A nanobody against a nematode polypeptide N-acetylgalactosaminyltransferase

An arginine stands out in a loop of this site, offering a positive charge on a long, flexible stem, with phenylalanines and a methionine nearby. The target is a polypeptide N-acetylgalactosaminyltransferase from Chromadorea, possibly a single domain of it, and the binder is a nanobody. All structures and binding outcomes here are computed, and none has been checked by experiment.

Target sequence: MKEVAFDQDKFYPAVEPPDEANGELKNMAAKKCVDTQFKGGSERFELRKCISEDASGGGEQNLRLSFWQDIRPKTRTMCFDVSTSTVRAPVVLFGCHGMKGNQEFRYRMSTKQLFHPVSNQCMDCDPERGEIFMNPCDHSKLSQKWEWQNLNEDVIRERHHKEVDL

Starting nanobody: QVQLVESGGGLVQPGGSLRLSCVDSRSLSRYPEVNWYRQAPGKERELVAALDSGGYTGYADSVKGRFTISRDNAKNTVYLQMRDLKPEDTAVYYCNLVGYSPADSSPWGQGTQVTVSS

The predicted pose of the binder on its target:
Amino acid sequence: MKEVAFDQDKFYPAVEPPDEANGELKNMAAKKCVDTQFKGGSERFELRKCISEDASGGGEQNLRLSFWQDIRPKTRTMCFDVSTSTVRAPVVLFGCHGMKGNQEFRYRMSTKQLFHPVSNQCMDCDPERGEIFMNPCDHSKLSQKWEWQNLNEDVIRERHHKEVDL
Amino acid sequence: QVQLVESGGGLVQPGGSLRLSCVDSRSLSRYPEVNWYRQAPGKERELVAALDSGGYTGYADSVKGRFTISRDNAKNTVYLQMRDLKPEDTAVYYCNLVGYSPADSSPWGQGTQVTVSS
């Protein structure tokens, strides 16, 4: 669970390393936010009207792009998971394991895409139906562009400074 | 072979109470989230309660304040305490145990029938 193993006395802090992003995750085509409200594990979740724009809307839209490179609702121990590499593969929730793989996402600041390395795909949506899924990455598609409410650019650059698609 | 067994259903009058149980042969500690679903005849299976290992609980609006999900890891049992039962709660109830991947999650059991009738 701790980040650094080789110097354990210096690197087992009481505080988790900072998130790369948090808060609402808004799709630029749909103008709606990812919402995991009352979806059981293994179920597909969807886009809904962003809570910050309609305070009366219930939902679970406060997400974290964590140190472990997973996306998780702040209040749960469940993580976004993509278990297939097919076109329009579903995005669902499984228990956070912290070992990347099917739960690893990279936010590409230059293209505003959420990249899933294992499947080599990007998070996409059907703006009209609010459906979320994975598709081959296409940085010309507005439906693949996502904005985090709070983006920690310095943290992302520090952790991923050697990546081409930063 | 079924690894997961639901029990505790039955016939009950409106306003009555039932406590459903769900037992898995493996340790509950392997499941970060446990859920109860129900399915009425001719309807799709719907989530009614969820509980994760971090303390999150969620309930369908139709059952809030009446149903309580809990787990007892020592007994490897998940519970659904149902109070103030209504005819619309009539359904087969299924528990669902979610792991860290599809392969680590429980299959669906046969469920337990709850019938609320005067």
């Amino acid at each position: 669970m701790k980040e650094v193993a080789f110097d354990q006395d210096k690197f087992y802090p009481a505080v988790e390393p900072p998130d790369e992003a948090n808060g609402e995750l808004k799709n630029m085509a749909a103008k709606k936010c990812v919402d995991t409200q009352f979806k059981g594990g293994s179920e597909r979740f969807e886009l809904r009207k962003c809570i910050s724009e309609d305070a009366s809307g219930g939902g679970e839209q406060n997400l974290r792009l964590s140190f472990w490179q997973d996306i998780r609702p702040k209040t749960r121990t469940m993580c976004f998971d993509v278990s297939t590499s097919t076109v329009r593969a579903p995005v669902v929730l499984f228990g956070c394991h912290g070992m990347k793989g099917n739960q690893e996402f990279r936010y590409r600041m230059s293209t505003k895409q959420l990249f899933h390395p294992v499947s080599n795909q990007c998070m996409d949506c059907d703006p009209e139906r609010g459906e979320i899924f994975m598709n081959p990455c296409d940085h010309s598609k507005l439906s693949q562009k996502w904005e985090w409410q709070n983006l920690n650019e310095d943290v992302i650059r520090e952790r991923h400074h050697k990546e081409v698609d930063l | 072979q079924v690894q997961l067994v639901e029990s505790g259903g039955g016939l009950v009058q409106p306003g009555g109470s039932l406590r459903l149980s769900c037992v898995d042969s493996r340790s509950l500690s392997r499941y970060p989230e446990v859920n109860w679903y129900r399915q009425a005849p001719g309807k799709e299976r719907e989530l009614v309660a969820a509980l994760d290992s971090g303390g999150y609980t969620g309930y369908a609006d139709s059952v809030k304040g009446r149903f309580t999900i809990s787990r007892d890891n020592a007994k490897n049992t998940v519970y659904l305490q149902m109070r103030d039962l209504k005819p619309e709660d009539t359904a087969v109830y299924y528990c669902n145990l979610v792991g860290y991947s599809p392969a680590d999650s429980s299959p669906w059991g046969q469920g337990t029938q709850v019938t609320v009738s005067s």

Numbering is sequential along each chain and follows no antibody scheme. Every mutation is made in the nanobody's running best, initially the starting design.

1. Engineered into the running best, the aspartate 52 to threonine mutation greatly loosens predicted binding. In CDR2, Asp52 lies against target Arg76 and hydrogen-bonds to Thr77, including its backbone. The mutant has no reliable pose, perhaps because threonine lacks the carboxylate's reach and charge.

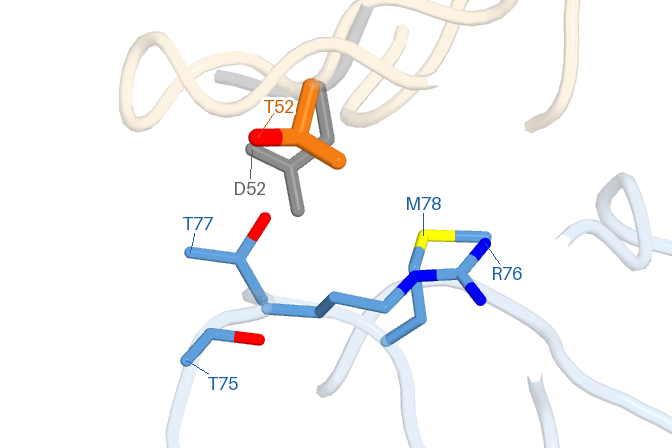
Aspartate 52 to threonine, overlaid on the earlier pose near Arg76 and Thr77, with the old side chain gray, the new orange and target residues blue. Throughout, dashed lines are the polar contacts of just the one model drawn; the text goes by what most predictions agree on, which may be fewer bonds.

2. One would expect the mutant combining glycine 58 to asparagine (CDR2) and serine 101 to asparagine (CDR3) to bind far more weakly. The original residues only graze target Phe38 and Phe94, respectively. No convincing complex emerges, and the blame cannot be apportioned.

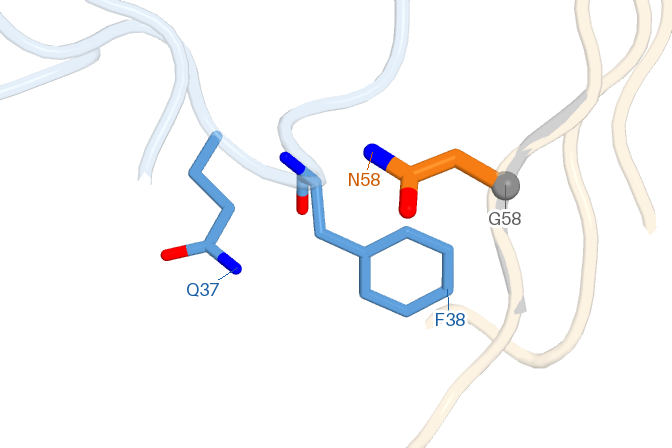
Glycine 58 to asparagine, overlaid on the earlier pose beside target Gln37 and Phe38.

3. With tyrosine 59 changed to isoleucine, the modelled complex holds about as well as before. Either CDR2 side chain just brushes target Phe38, so the aromatic ring seems dispensable. Binder Tyr56 gains contact with target Thr75, but the running best is unchanged.

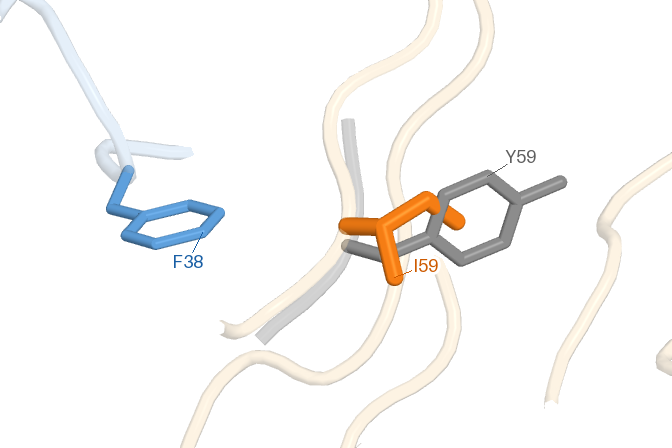
Tyrosine 59 to isoleucine beside target Phe38.

4. Tyrosine 100 to alanine probably makes a far worse binder. The CDR3 ring rests on target Gly95, Cys96 and His97, a stretch that a methyl group presumably cannot cover. The mutant finds no dependable pose.

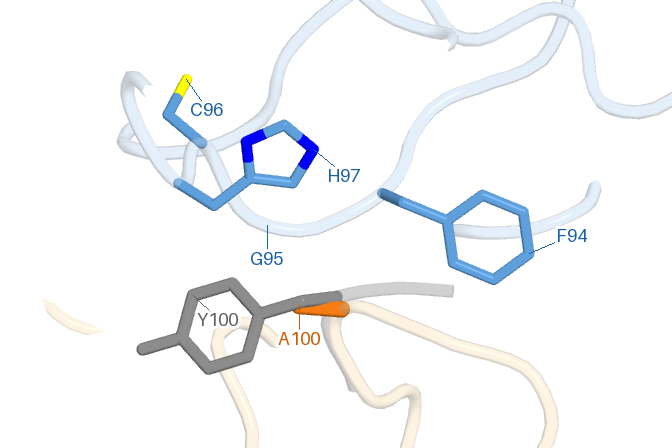
Tyrosine 100 to alanine, overlaid on the earlier pose along target Phe94 to His97.

5. Introduced together, tyrosine 56 to glutamate and tyrosine 59 to phenylalanine sharply loosen predicted binding, leaving the pose uncertain. Binder Tyr56 leans on target Arg76, and aromatic rings pair well with arginine. Since position 59 tolerates isoleucine, losing the ring at 56 is the likelier cause, though it is not tested alone.

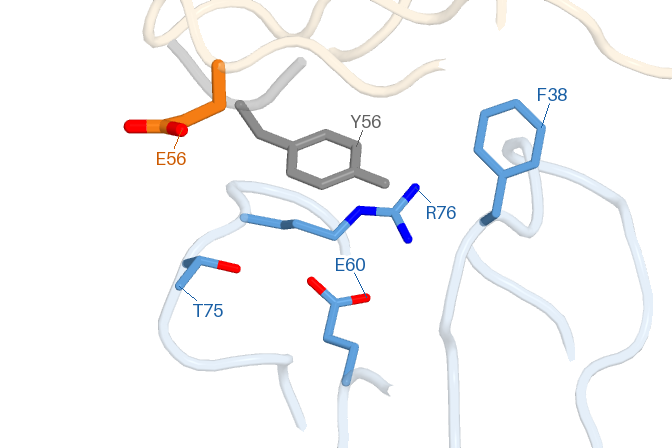
Tyrosine 56 to glutamate, overlaid on the earlier pose near target Phe38, Glu60, Thr75 and Arg76.

6. The serine 101 to aspartate mutant is expected to bind much more weakly. Both side chains make only glancing contact with target Phe94, so the contacts do not explain the loss. A group larger than serine may sit poorly in this part of CDR3.

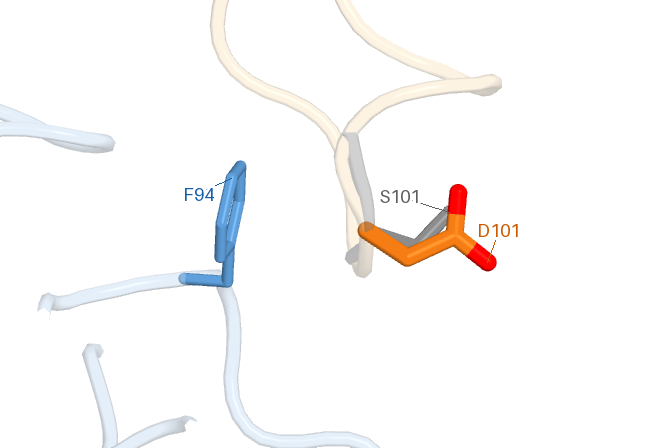
Serine 101 to aspartate beside target Phe94.

7. Owing to serine 53 to asparagine, the predicted complex strengthens. The CDR2 hydrogen bond to target Thr77 persists, and binder Asp52 now also nestles against that threonine. The longer amide may let the loop seat more closely. This mutant becomes the running best.

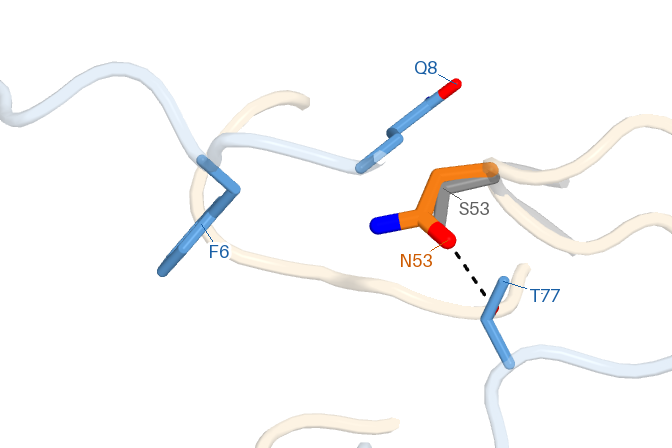
Serine 53 to asparagine near target Phe6, Gln8 and Thr77.

8. Glycine 54 to leucine probably yields a much poorer binder. Leucine presses on target Thr77, which glycine scarcely reaches. However, binder Glu33 loses its hydrogen bond to the target Gly41 backbone, while binder Tyr56 and Val98 come away from target Arg76 and Phe94. Added bulk in CDR2 appears to unsettle the wider interface.

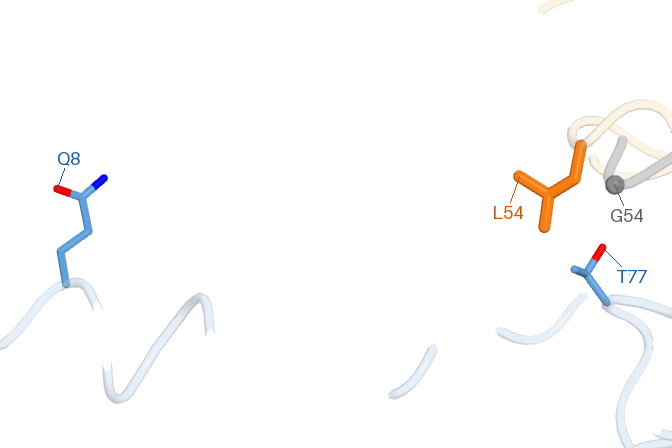
Glycine 54 to leucine near target Gln8 and Thr77.

9. Built into the running best, serine 29 to aspartate and glycine 99 to threonine greatly loosen modelled binding. Position 29, in CDR1, makes no lasting target contact either way, and position 99, in CDR3, keeps its backbone hydrogen bond to target Gly95. Binder Ala50 and Tyr56 gain contact with target Phe38 and Thr75, but Glu33 and Asp52 lose their bonds to the target backbone, and Asp52 its snug fit against Thr77. Crowding by threonine is plausible but unproven.

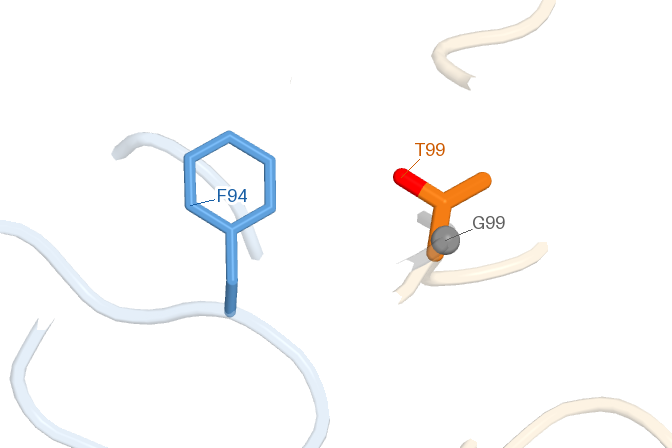
Glycine 99 to threonine beside target Phe94.

10. One would expect the mutant with alanine 50 to valine and tyrosine 59 to isoleucine to bind more tightly. In CDR2, Ala50 skims target Phe38, whereas valine also reaches lightly toward Gly40 and Arg76. Position 59 still only brushes Phe38. Its earlier neutrality suggests that valine helps by filling space, although valine is not tested alone. Both mutations are carried forward.

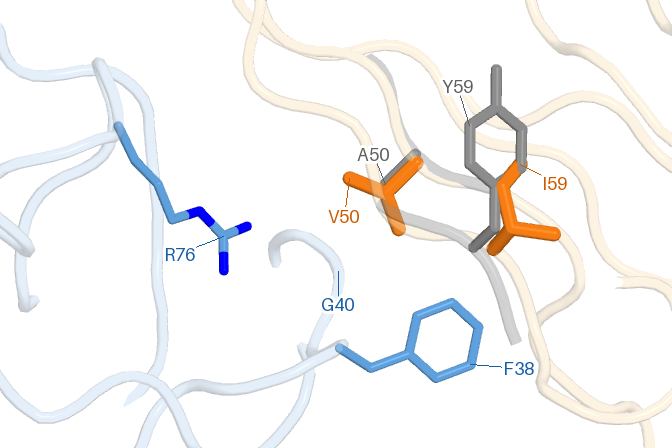
Alanine 50 to valine and tyrosine 59 to isoleucine near target Phe38, Gly40 and Arg76.

11. With asparagine 35 changed to proline and isoleucine 59 to valine, the computed complex weakens severely and has no trustworthy pose. Binder Asn35 lies lightly against target Gly40 and Gly41, and Ile59 against Phe38. Proline, lacking a backbone hydrogen-bond donor, may disrupt the strand at the end of CDR1, but the mutations are not separated.

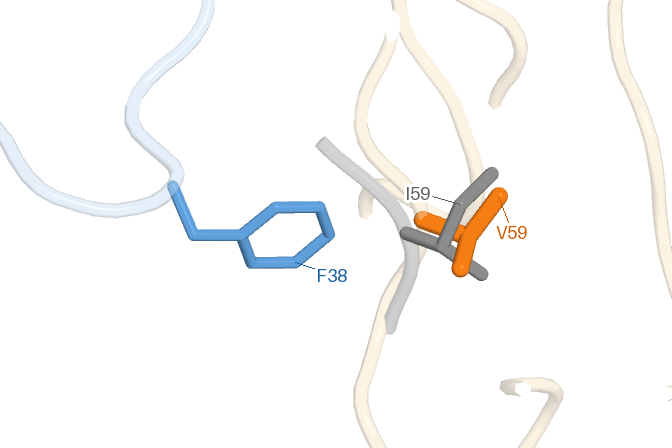
Isoleucine 59 to valine, overlaid on the earlier pose beside target Phe38.

12. Serine 101 to valine probably gives a worse binder. Valine retains the faint touch on target Phe94 and adds another on His97, to no benefit. Like the aspartate result, this suggests a preference for serine that direct contacts leave unexplained.

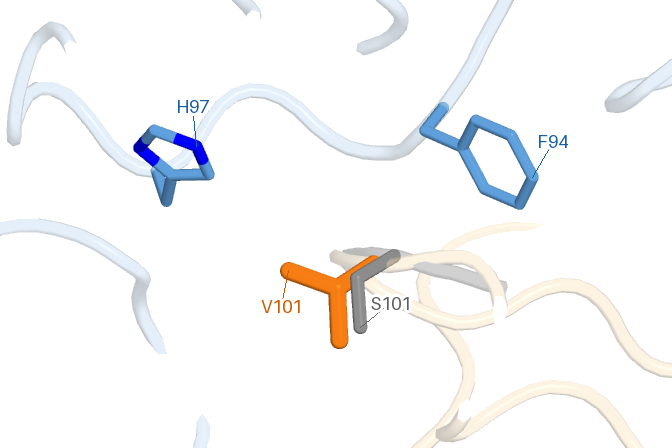
Serine 101 to valine near target Phe94 and His97.

13. Engineered into the running best, glutamate 33 to asparagine drastically loosens predicted binding. From CDR1, Glu33 forms a salt bridge with target Arg76, hydrogen-bonds to the Gly41 backbone and rests on Met78. Shorter and neutral, asparagine presumably cannot sustain this network, and no credible pose remains.

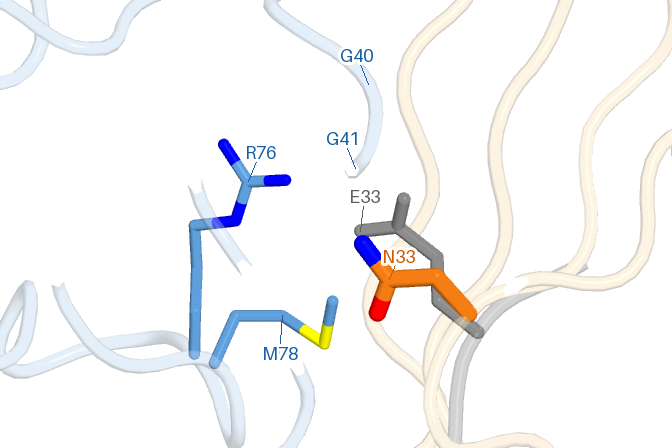
Glutamate 33 to asparagine, overlaid on the earlier pose among target Gly40, Gly41, Arg76 and Met78.

14. The proline 32 to threonine mutant is expected to bind far more weakly. In the starting complex, this CDR1 proline sits against target Met78 and Gly95. Threonine makes no persistent contact, the nanobody shifts, and its Asn53 loses the hydrogen bond to target Thr77. The rigid ring probably both shapes the loop and supplies nonpolar surface.

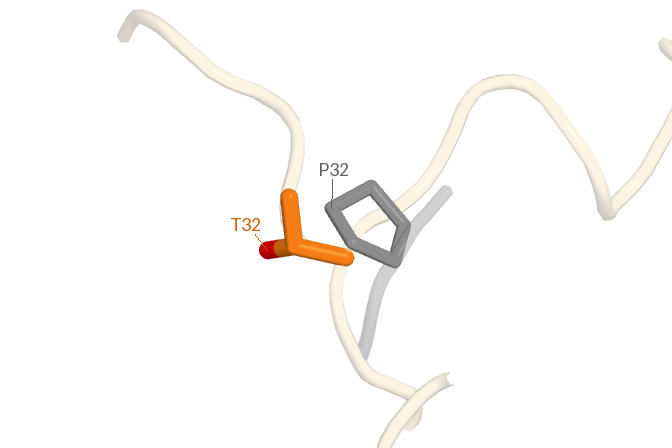
Proline 32 to threonine, with the old binder overlaid on the new pose and no target residue close enough to draw.

15. Owing to valine 50 to isoleucine, the modelled complex strengthens. Valine's light touches on target Phe38, Gly40 and Arg76 give way to firm packing against Phe38. The extra carbon seems to close a gap to the aromatic ring. This mutant becomes the running best.

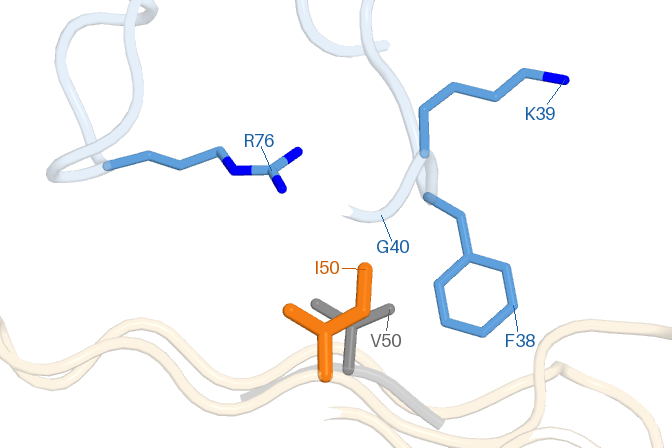
Valine 50 to isoleucine near target Phe38, Lys39, Gly40 and Arg76.

16. Serine 105 to glycine probably produces a poorer binder. The serine just reaches target Phe94, while glycine has no consistent contact. So small a loss may not be the whole cause, as glycine could also make CDR3 more flexible.

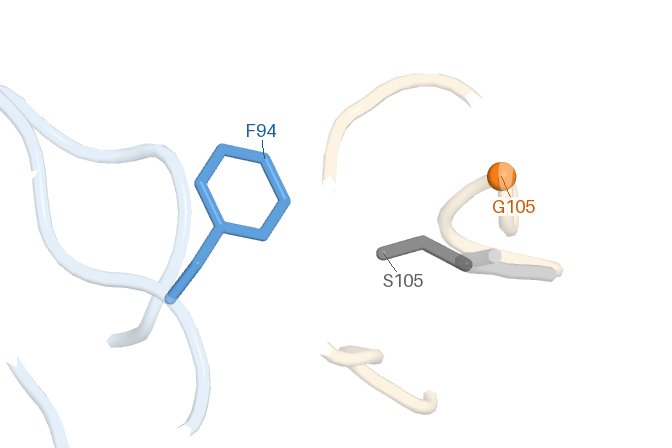
Serine 105 to glycine beside target Phe94.

17. Placed in the running best, glutamate 33 to arginine severely loosens predicted binding, and no dependable pose is found. A positive charge replaces the salt-bridge partner of target Arg76, inviting repulsion. Together with the asparagine result, this points to a need for glutamate's charge, its reach, or both.

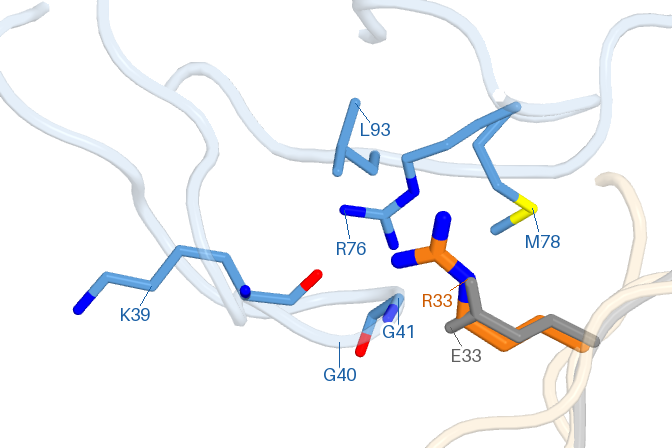
Glutamate 33 to arginine, overlaid on the earlier pose near target Gly41, Arg76, Met78 and Leu93.

The overall best is mutant 15, which carries alanine 50 to isoleucine, serine 53 to asparagine and tyrosine 59 to isoleucine. Its interface is modelled with confidence, and it is predicted to bind far better than the starting design.

Final nanobody: QVQLVESGGGLVQPGGSLRLSCVDSRSLSRYPEVNWYRQAPGKERELVAILDNGGYTGIADSVKGRFTISRDNAKNTVYLQMRDLKPEDTAVYYCNLVGYSPADSSPWGQGTQVTVSS

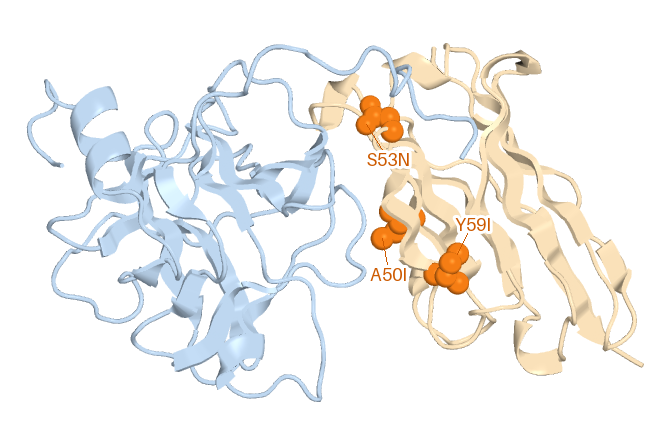
The final complex, with the target pale blue, the binder pale orange and side chains that differ from the start as orange spheres.

The predictions favor a binder that meets target Arg76 with glutamate at position 33 and, less certainly, an aromatic ring at 56. Target Thr77 is best served by the hydrogen-bonding pair Asp52 and Asn53. Target Phe38 favors a branched hydrophobic side chain at 50, with isoleucine the best tried. Along the target stretch from Phe94 to His97, the models favor the binder's rigid Pro32 and broad Tyr100 ring, beside the backbone hydrogen bond from Gly99. Binder Tyr37 (on target Glu43), Leu47 and Ala60 (on Phe38), and Val98 and Pro102 (on Phe94) also contribute contacts, but are untested.

Position 59 accepts tyrosine or isoleucine. The predictions disfavor losing the acids at 33 and 52, adding bulk at 54, and replacing the serines at 101 and 105. Paired mutations also suggest caution with proline at 35 and with larger residues at 58 and 99.